# Shaping a nanobody against a DUF2577 protein

The target is a DUF2577 domain-containing protein from Bacilli: MDQYLTIEKFNKLLTKWNGKKVRVVKQEIDDCDELIIDLRAVTYESNPHRLDEYTPLHSLQLNGTGQVENSAQNMEQLPSSVYEIPLEDSSLYQFDGSRFSLTTDRGIYTIEVIE

Our starting binder is a nanobody of 125 residues: QVQLQESGGGLVQPGGSLRLSCAASGFWFRLYDMSWVRQAPGEGREWVSYISWSGEYTYYADSVKGRFTIARDNVKNTLYLLMDSLKSDDTAVYYCARHQFNLRGGTVLFLLWVWGQGTQVTVSS

Folding the sequences together gives this model.
């Protein structure tokens, strides 16, 4: 039974996948979306000057060149950009040896190497 | 149910100002990047402005840069667009849109976005 990781350990393990192509699947209520990223860097950011107390202080950032499947099932290139996942105190982090999982109020994110 | 409701449009003279509002409900507004998109009569949709979930990053289409300001209130679940120095070319229906992915600085109109019903802005002398 895998246990939950700290964000620091999660980030440290995930950065070992820098330079690889990863599939990120986001599962929300009534929605499932997929993004493919040529992962360049993983960062953990803090925003101590946040707008208010309801806005999360932290985010996980996946840096790299992204692709997404459009409604016609064709892959569309995204500009080189930062994919952000806001992190709340209740967020949960797991790694089972082949798959990272990040559980948030917004949804469950899974990250796998595909190449 | 996810809902976005725009308001604040109207008829204004060139050089005038308007403030658009978008009330969000049915989702964790504070966790989502948001955009304004507009559609002029007989044309496709045009991305106007973007704001990150945190409010830290904003980006504008060149056609509105320096004239429009995007803002959000994560306590009240409301997105705003302050429009100054309005021109006839700004005439359009303006839509509030939720980003499917929090991709900083990108204009990703082709992603599946949750949209409001729109509010009409008409700039006429």
């Amino acid at each position: 039974m895998d246990q939950y990781l700290t964000i620091e350990k999660f980030n440290k393990l995930l950065t070992k996948w820098n330079g690889k192509k990863v599939r990120v699947v986001k599962q929300e209520i009534d929605d499932c979306d997929e993004l493919i990223i040529d992962l360049r860097a993983v960062t953990y950011e803090s925003n101590p000057h946040r707008l208010d107390e309801y806005t999360p202080l932290h985010s996980l950032q996946l840096n790299g060149t992204g692709q997404v499947e459009n409604s016609a099932q064709n892959m569309e290139q995204l500009p080189s950009s930062v994919y952000e996942i806001p992190l709340e105190d209740s967020s949960l982090y797991q790694f089972d040896g082949s798959r990272f999982s990040l559980t948030t109020d917004r949804g469950i994110y899974t990250i796998e190497v595909i190449e | 149910q996810v809902q976005l409701q725009e308001s604040g449009g109207g008829l204004v003279q060139p050089g005038g100002s308007l403030r658009l509002s978008c009330a969000a409900s049915g989702f964790w507004f504070r966790l989502y990047d948001m955009s304004w998109v507009r559609q002029a009569p007989g044309e496709g949709r045009e991305w106007v402005s973007y704001i990150s979930w945190s409010g830290e990053y904003t980006y504008y289409a060149d056609s509105v840069k320096g004239r429009f300001t995007i803002a959000r209130d994560n306590v009240k679940n409301t997105l705003y667009l302050l429009m100054d120095s309005l021109k006839s070319d700004d005439t359009a229906v303006y839509y509030c849109a939720r980003h499917q992915f929090n991709l900083r600085g990108g204009t990703v109109l082709f992603l599946l976005w949750v949209w409001g019903q729109g509010t009409q802005v008409t700039v006429s002398s």

The site spans several target strands and loops. It offers acidic residues such as E28, D31, D33, E84 and E88, basic K26 and R106, and nonpolar surfaces around P56 and P86 and around L35, V68, L78 and Y83.

Every structure and outcome here is computed, so real binding may differ. Numbering is sequential along each chain, without an antibody scheme. We compare each variant with the baseline, the best design so far.

## E56D + L103P

For E56D + L103P, we expect binding to fall sharply. Binder E56 only grazes target N47, while binder L103, in CDR3, rests against target L78 and Y83. The variant has no reliable pose. Proline may distort the loop, though the replacements are not tested separately.

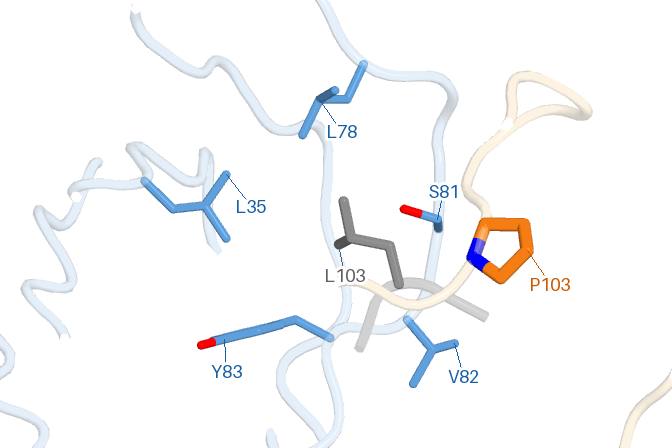
L103P laid onto the baseline pose near target L78 and Y83, with the old side chain gray, the new one orange and target residues blue. Throughout, dashed lines are the polar contacts of just the one model drawn; the description keeps to bonds found in a majority of the models.

## Q100L + F101Q

With Q100L + F101Q, the binder is predicted to be a far looser partner. In CDR3, Q100 hydrogen-bonds to target D31 and D33, and F101 lies against target L35, V68 and Y83. No convincing pose remains, plausibly because we put a nonpolar group beside acids and a polar one on a greasy surface.

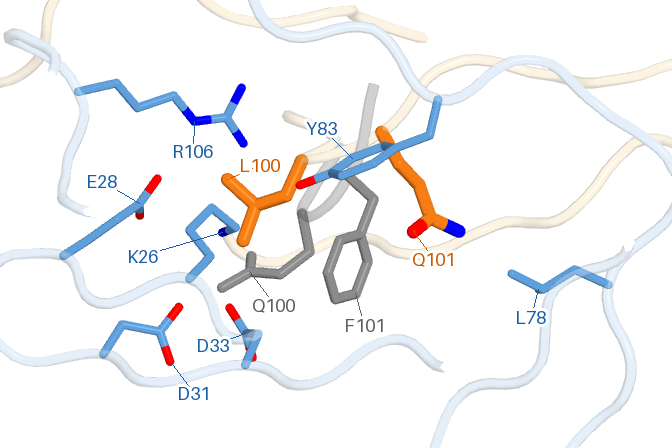
Q100L + F101Q laid onto the baseline pose near target D31, D33 and Y83.

## Y32G + N102R

For Y32G + N102R, the modelled interface binds much worse. Binder Y32, in CDR1, hydrogen-bonds to target E28. Binder N102 pairs backbones with target E84 and bonds to target R106. The variant cannot be placed with confidence. Glycine removes the ring, and arginine may crowd or repel target R106.

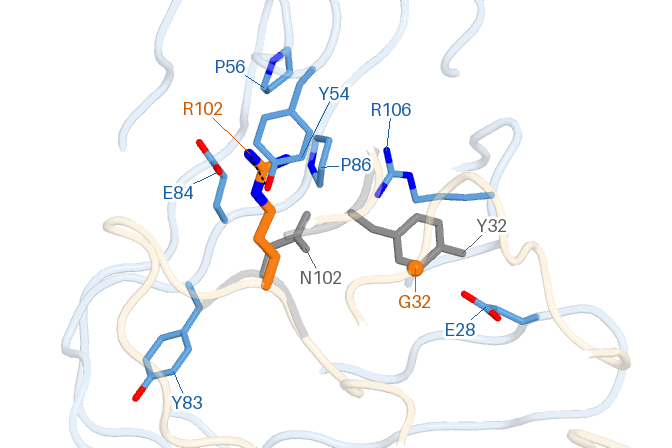
Y32G + N102R with target E28, E84 and R106.

## N102D + G106E

We would expect N102D + G106E to bind far more weakly than the baseline. Aspartate keeps the size of binder N102 but brings negative charge beside target E84. Binder G106, which only brushes target P79, turns acidic too. Repulsion is plausible, but there is no dependable pose to inspect.

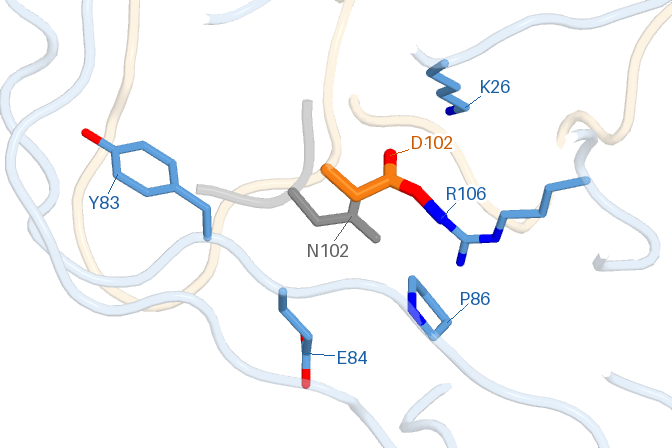
N102D with target K26, E84 and R106.

## N102H + G106S

For N102H + G106S, predicted binding drops steeply. The pose is again uncertain, this time without added acid. Histidine may fit poorly between target E84 and R106, or the binder's loop may need the flexibility of G106.

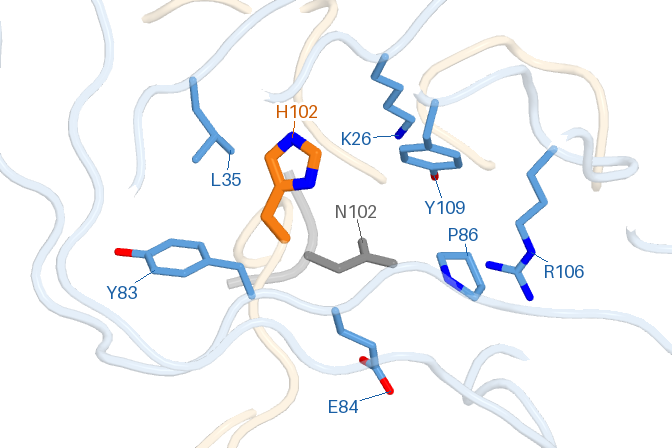
N102H with target Y83, E84 and R106.

## W53R + L103Y

Build in W53R + L103Y, and the target is expected to find a much looser partner. Binder W53, in CDR2, covers target T55, P56, S59 and P86 and hydrogen-bonds to target E84. No trustworthy pose emerges. Arginine probably cannot replace that broad ring, although the new CDR3 tyrosine may contribute.

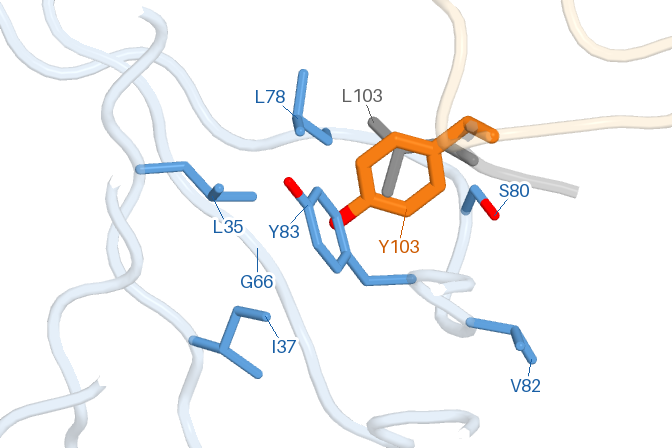
L103Y with target L35, L78 and Y83.

## W53V + L103W

The W53V + L103W interface is computed to bind far worse. Valine offers neither the reach nor the hydrogen-bond donor of binder W53, while tryptophan adds bulk facing target L78 and Y83. With no settled pose, we cannot tell how the loss divides.

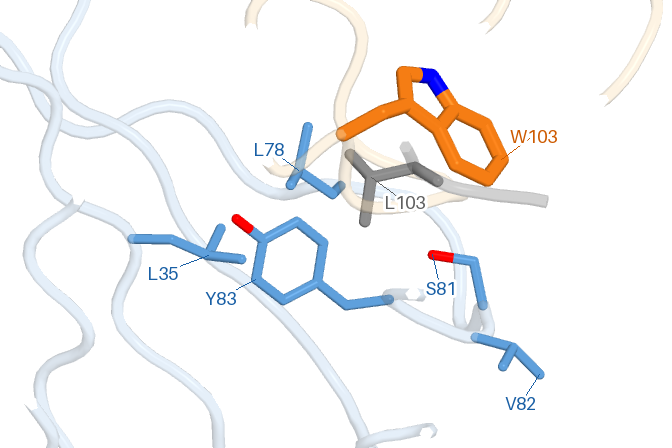
L103W laid onto the baseline pose near target L35, L78 and Y83.

## Y32R + W113K

We would expect Y32R + W113K to bind more tightly than the baseline. Binder position 32 trades its contacts with target E28 and R106 for a salt bridge to target D31, despite the positive target K26 nearby. Neither residue at binder position 113 touches the target steadily here. Elsewhere, binder L111 gains target L78, while binder L31 loses target E88. These mixed changes single out neither replacement. We carry both forward.

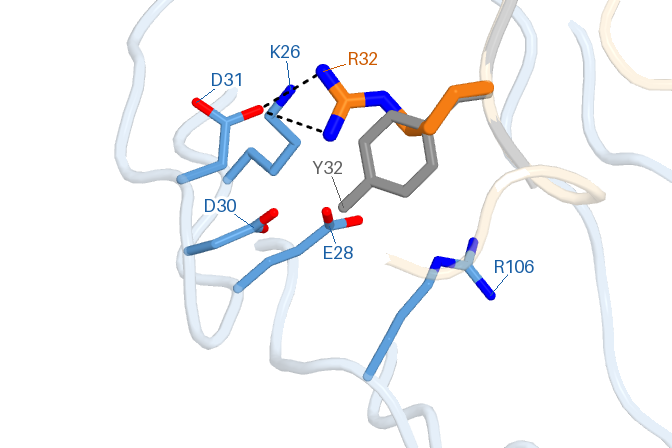
Y32R with target K26, E28 and D31.

## Q100R + V108L

For Q100R + V108L, predicted binding rises. Binder R100 keeps its backbone bond to target K26, turns the hydrogen bond with target D33 into a salt bridge, and reaches the backbone of target E69. A long, positive side chain seems to suit this acidic spot. Binder L108 only skims target E76 and L78, but may still contribute. Both replacements join the baseline.

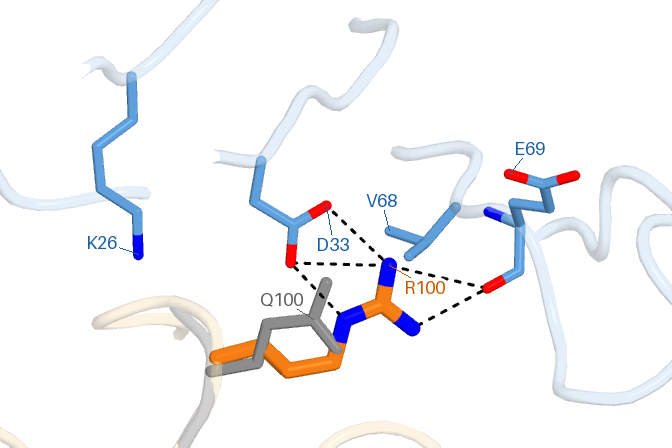
Q100R with target K26, D33 and E69.

## W28S + L31G

With W28S + L31G, the binder is predicted to be about as tight a partner as before. In CDR1, serine touches target R106 as tryptophan does, while glycine gives up most of leucine's packing against target P56, P86 and R106. Binder R30 settles onto target P56, perhaps compensating. The baseline stays.

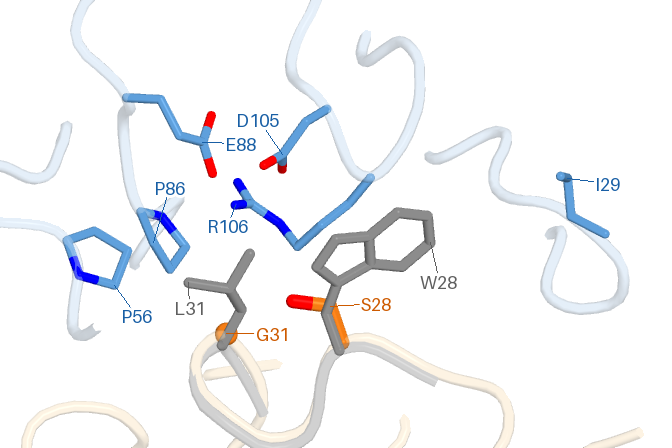
W28S + L31G with target P56, P86 and R106.

## W28P + R32Y

For W28P + R32Y, the modelled interface binds better. Binder P28 only brushes target D105 and R106. The restored Y32 gives up salt bridges to target E28 and D31, but hydrogen-bonds to E28, lies against target R106 and removes a positive charge beside target K26. Binder R30 gains a salt bridge to target D105, so CDR1 may sit better as a whole. We keep both replacements.

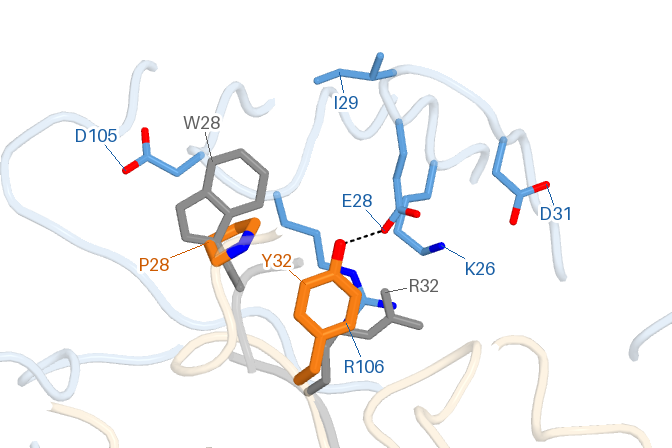
W28P + R32Y with target E28, D105 and R106.

## L31D + L103F

We would expect L31D + L103F to bind more weakly than this new baseline. Binder D31 forms a salt bridge with target R106, but sits near the acidic target E88, which loses its bridge to binder R30. Binder F103 extends its packing to target L35 and V68. The cost may therefore lie in the CDR1 charge conflict.

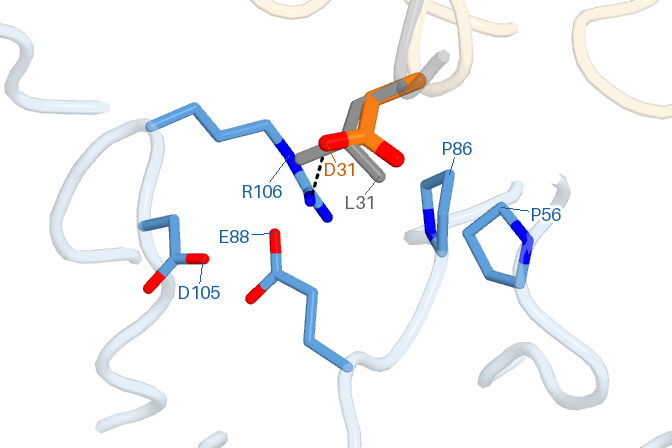
L31D with target P86, E88 and R106.

## L31D + L108S

For L31D + L108S, computed binding falls. The aspartate again approaches target E88, and binder R30 loses its bridges to target E88 and D105. Serine also gives up binder L108's contact with target P79. The repeated pattern points toward aspartate, without isolating it.

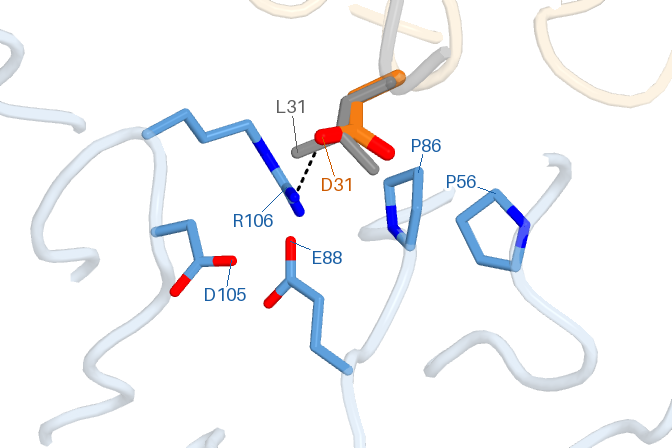
L31D with target E88, D105 and R106.

## R100K + L103W

Introduce R100K + L103W, and we predict an essentially unchanged partner. Binder K100 keeps the backbone bonds but lacks the salt bridge to target D33. Binder W103 spreads beyond target L78 and Y83 to residues including L35, I37 and V82. Gain and loss may cancel, or both may be small. There seems to be room for a large ring, but the baseline stays.

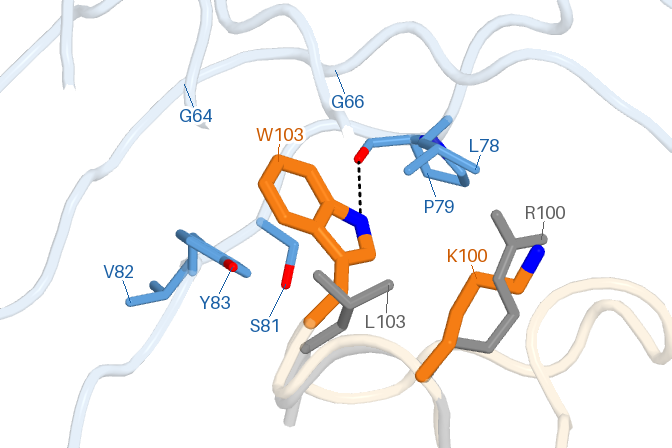
R100K + L103W with target L78, P79, V82 and Y83.

## W53Y + S54Q

The W53Y + S54Q interface is predicted to bind worse. Binder Y53 still covers target P56 and P86, but loses target T55 and S59 and the hydrogen bond to target E84. Binder position 54 makes only glancing contact either way. The smaller ring appears to do only part of tryptophan's job.

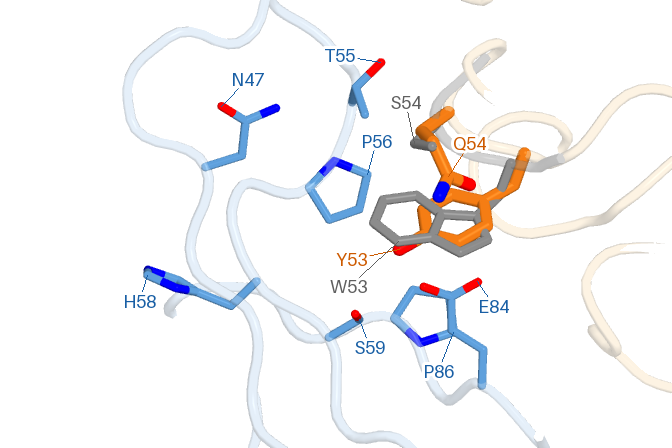
W53Y + S54Q with target T55, P56, S59 and E84.

## W53I + F110Y

We would expect W53I + F110Y to bind far more weakly than the baseline. Binder I53 retains only target P56 and P86. In CDR3, F110 rests on target V68, N70 and E76, whereas tyrosine merely grazes E76. Thinner packing in both loops may explain the size of the loss.

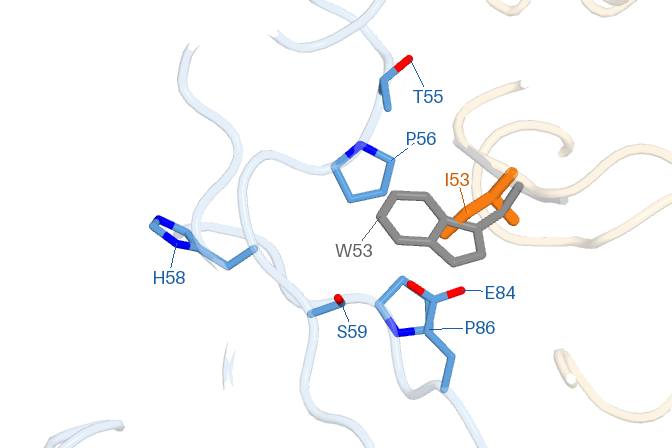
W53I with target P56, S59, E84 and P86.

## Y32R + R100A

For Y32R + R100A, predicted binding falls sharply. Binder R32 bridges to target E28, but loses tyrosine's packing and approaches target K26. Binder A100 loses both packing and salt bridge with target D33. Since earlier baselines accommodate R32, alanine is the likelier cause.

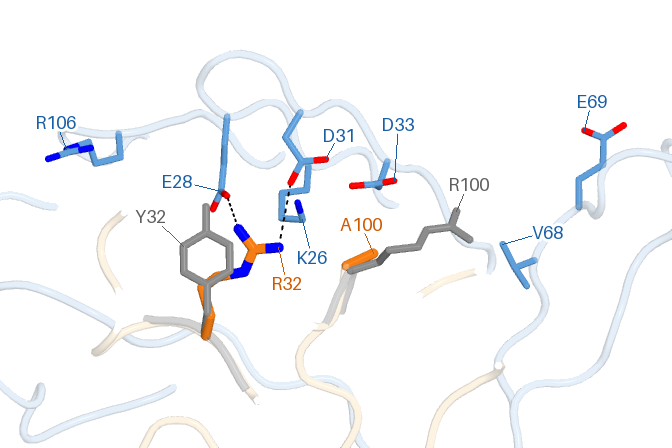
Y32R + R100A with target K26, E28 and D33.

## R30T + R104S

With R30T + R104S, the binder is expected to be a looser partner. Binder T30 still touches target Y54, but lacks the salt bridges to target E88 and D105. Binder S104 pairs backbones with target V82, but loses the bridges to target E45 and E84. Short, neutral side chains seem to serve these acids less well.

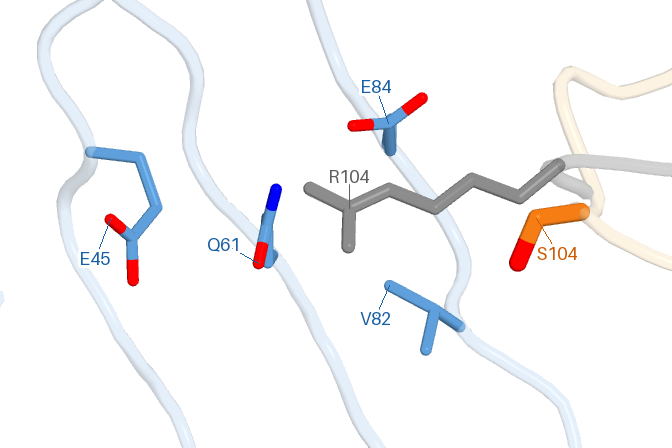
R104S with target E45, V82 and E84.

## W28P + Q100R + V108L + W113K

The best design overall carries these four replacements, with position 32 back at tyrosine: QVQLQESGGGLVQPGGSLRLSCAASGFPFRLYDMSWVRQAPGEGREWVSYISWSGEYTYYADSVKGRFTIARDNVKNTLYLLMDSLKSDDTAVYYCARHRFNLRGGTLLFLLKVWGQGTQVTVSS

It is predicted to bind far better than the start, with a confidently modelled interface. In this complex, binder K113 forms salt bridges with target D31 and D33.

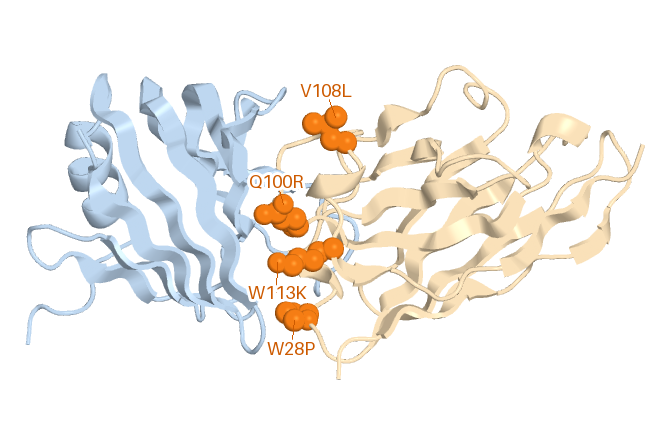
The whole final complex, with the target pale blue, the binder pale orange and side chains that differ from the start as orange spheres.

## What this target wants

Because every variant pairs replacements, preferences at single positions are inferences. The predictions favor long, positive binder side chains facing target acids: R30 toward E88 and D105, R100 toward D33, R104 toward E45 and E84, and K113 toward D31 and D33.

They also favor broad packing, with binder W53 over target P56 and P86, binder Y32 against target E28 and R106, and binder F101, L103 and F110 across the surface around target V68, L78 and Y83. Binder position 103 can accept tryptophan, at least alongside K100. At binder position 102, the small, neutral asparagine appears best suited to target E84 and R106, while positions 28 and 31 seem not to need bulk.

The predictions argue against acids at binder positions 31 and 102, larger residues at 102, proline at 103, nonpolar residues at 100, glutamine at 101, and every tested substitute for W53. A new salt bridge alone does not ensure better predicted binding, so check what else that charge sits beside.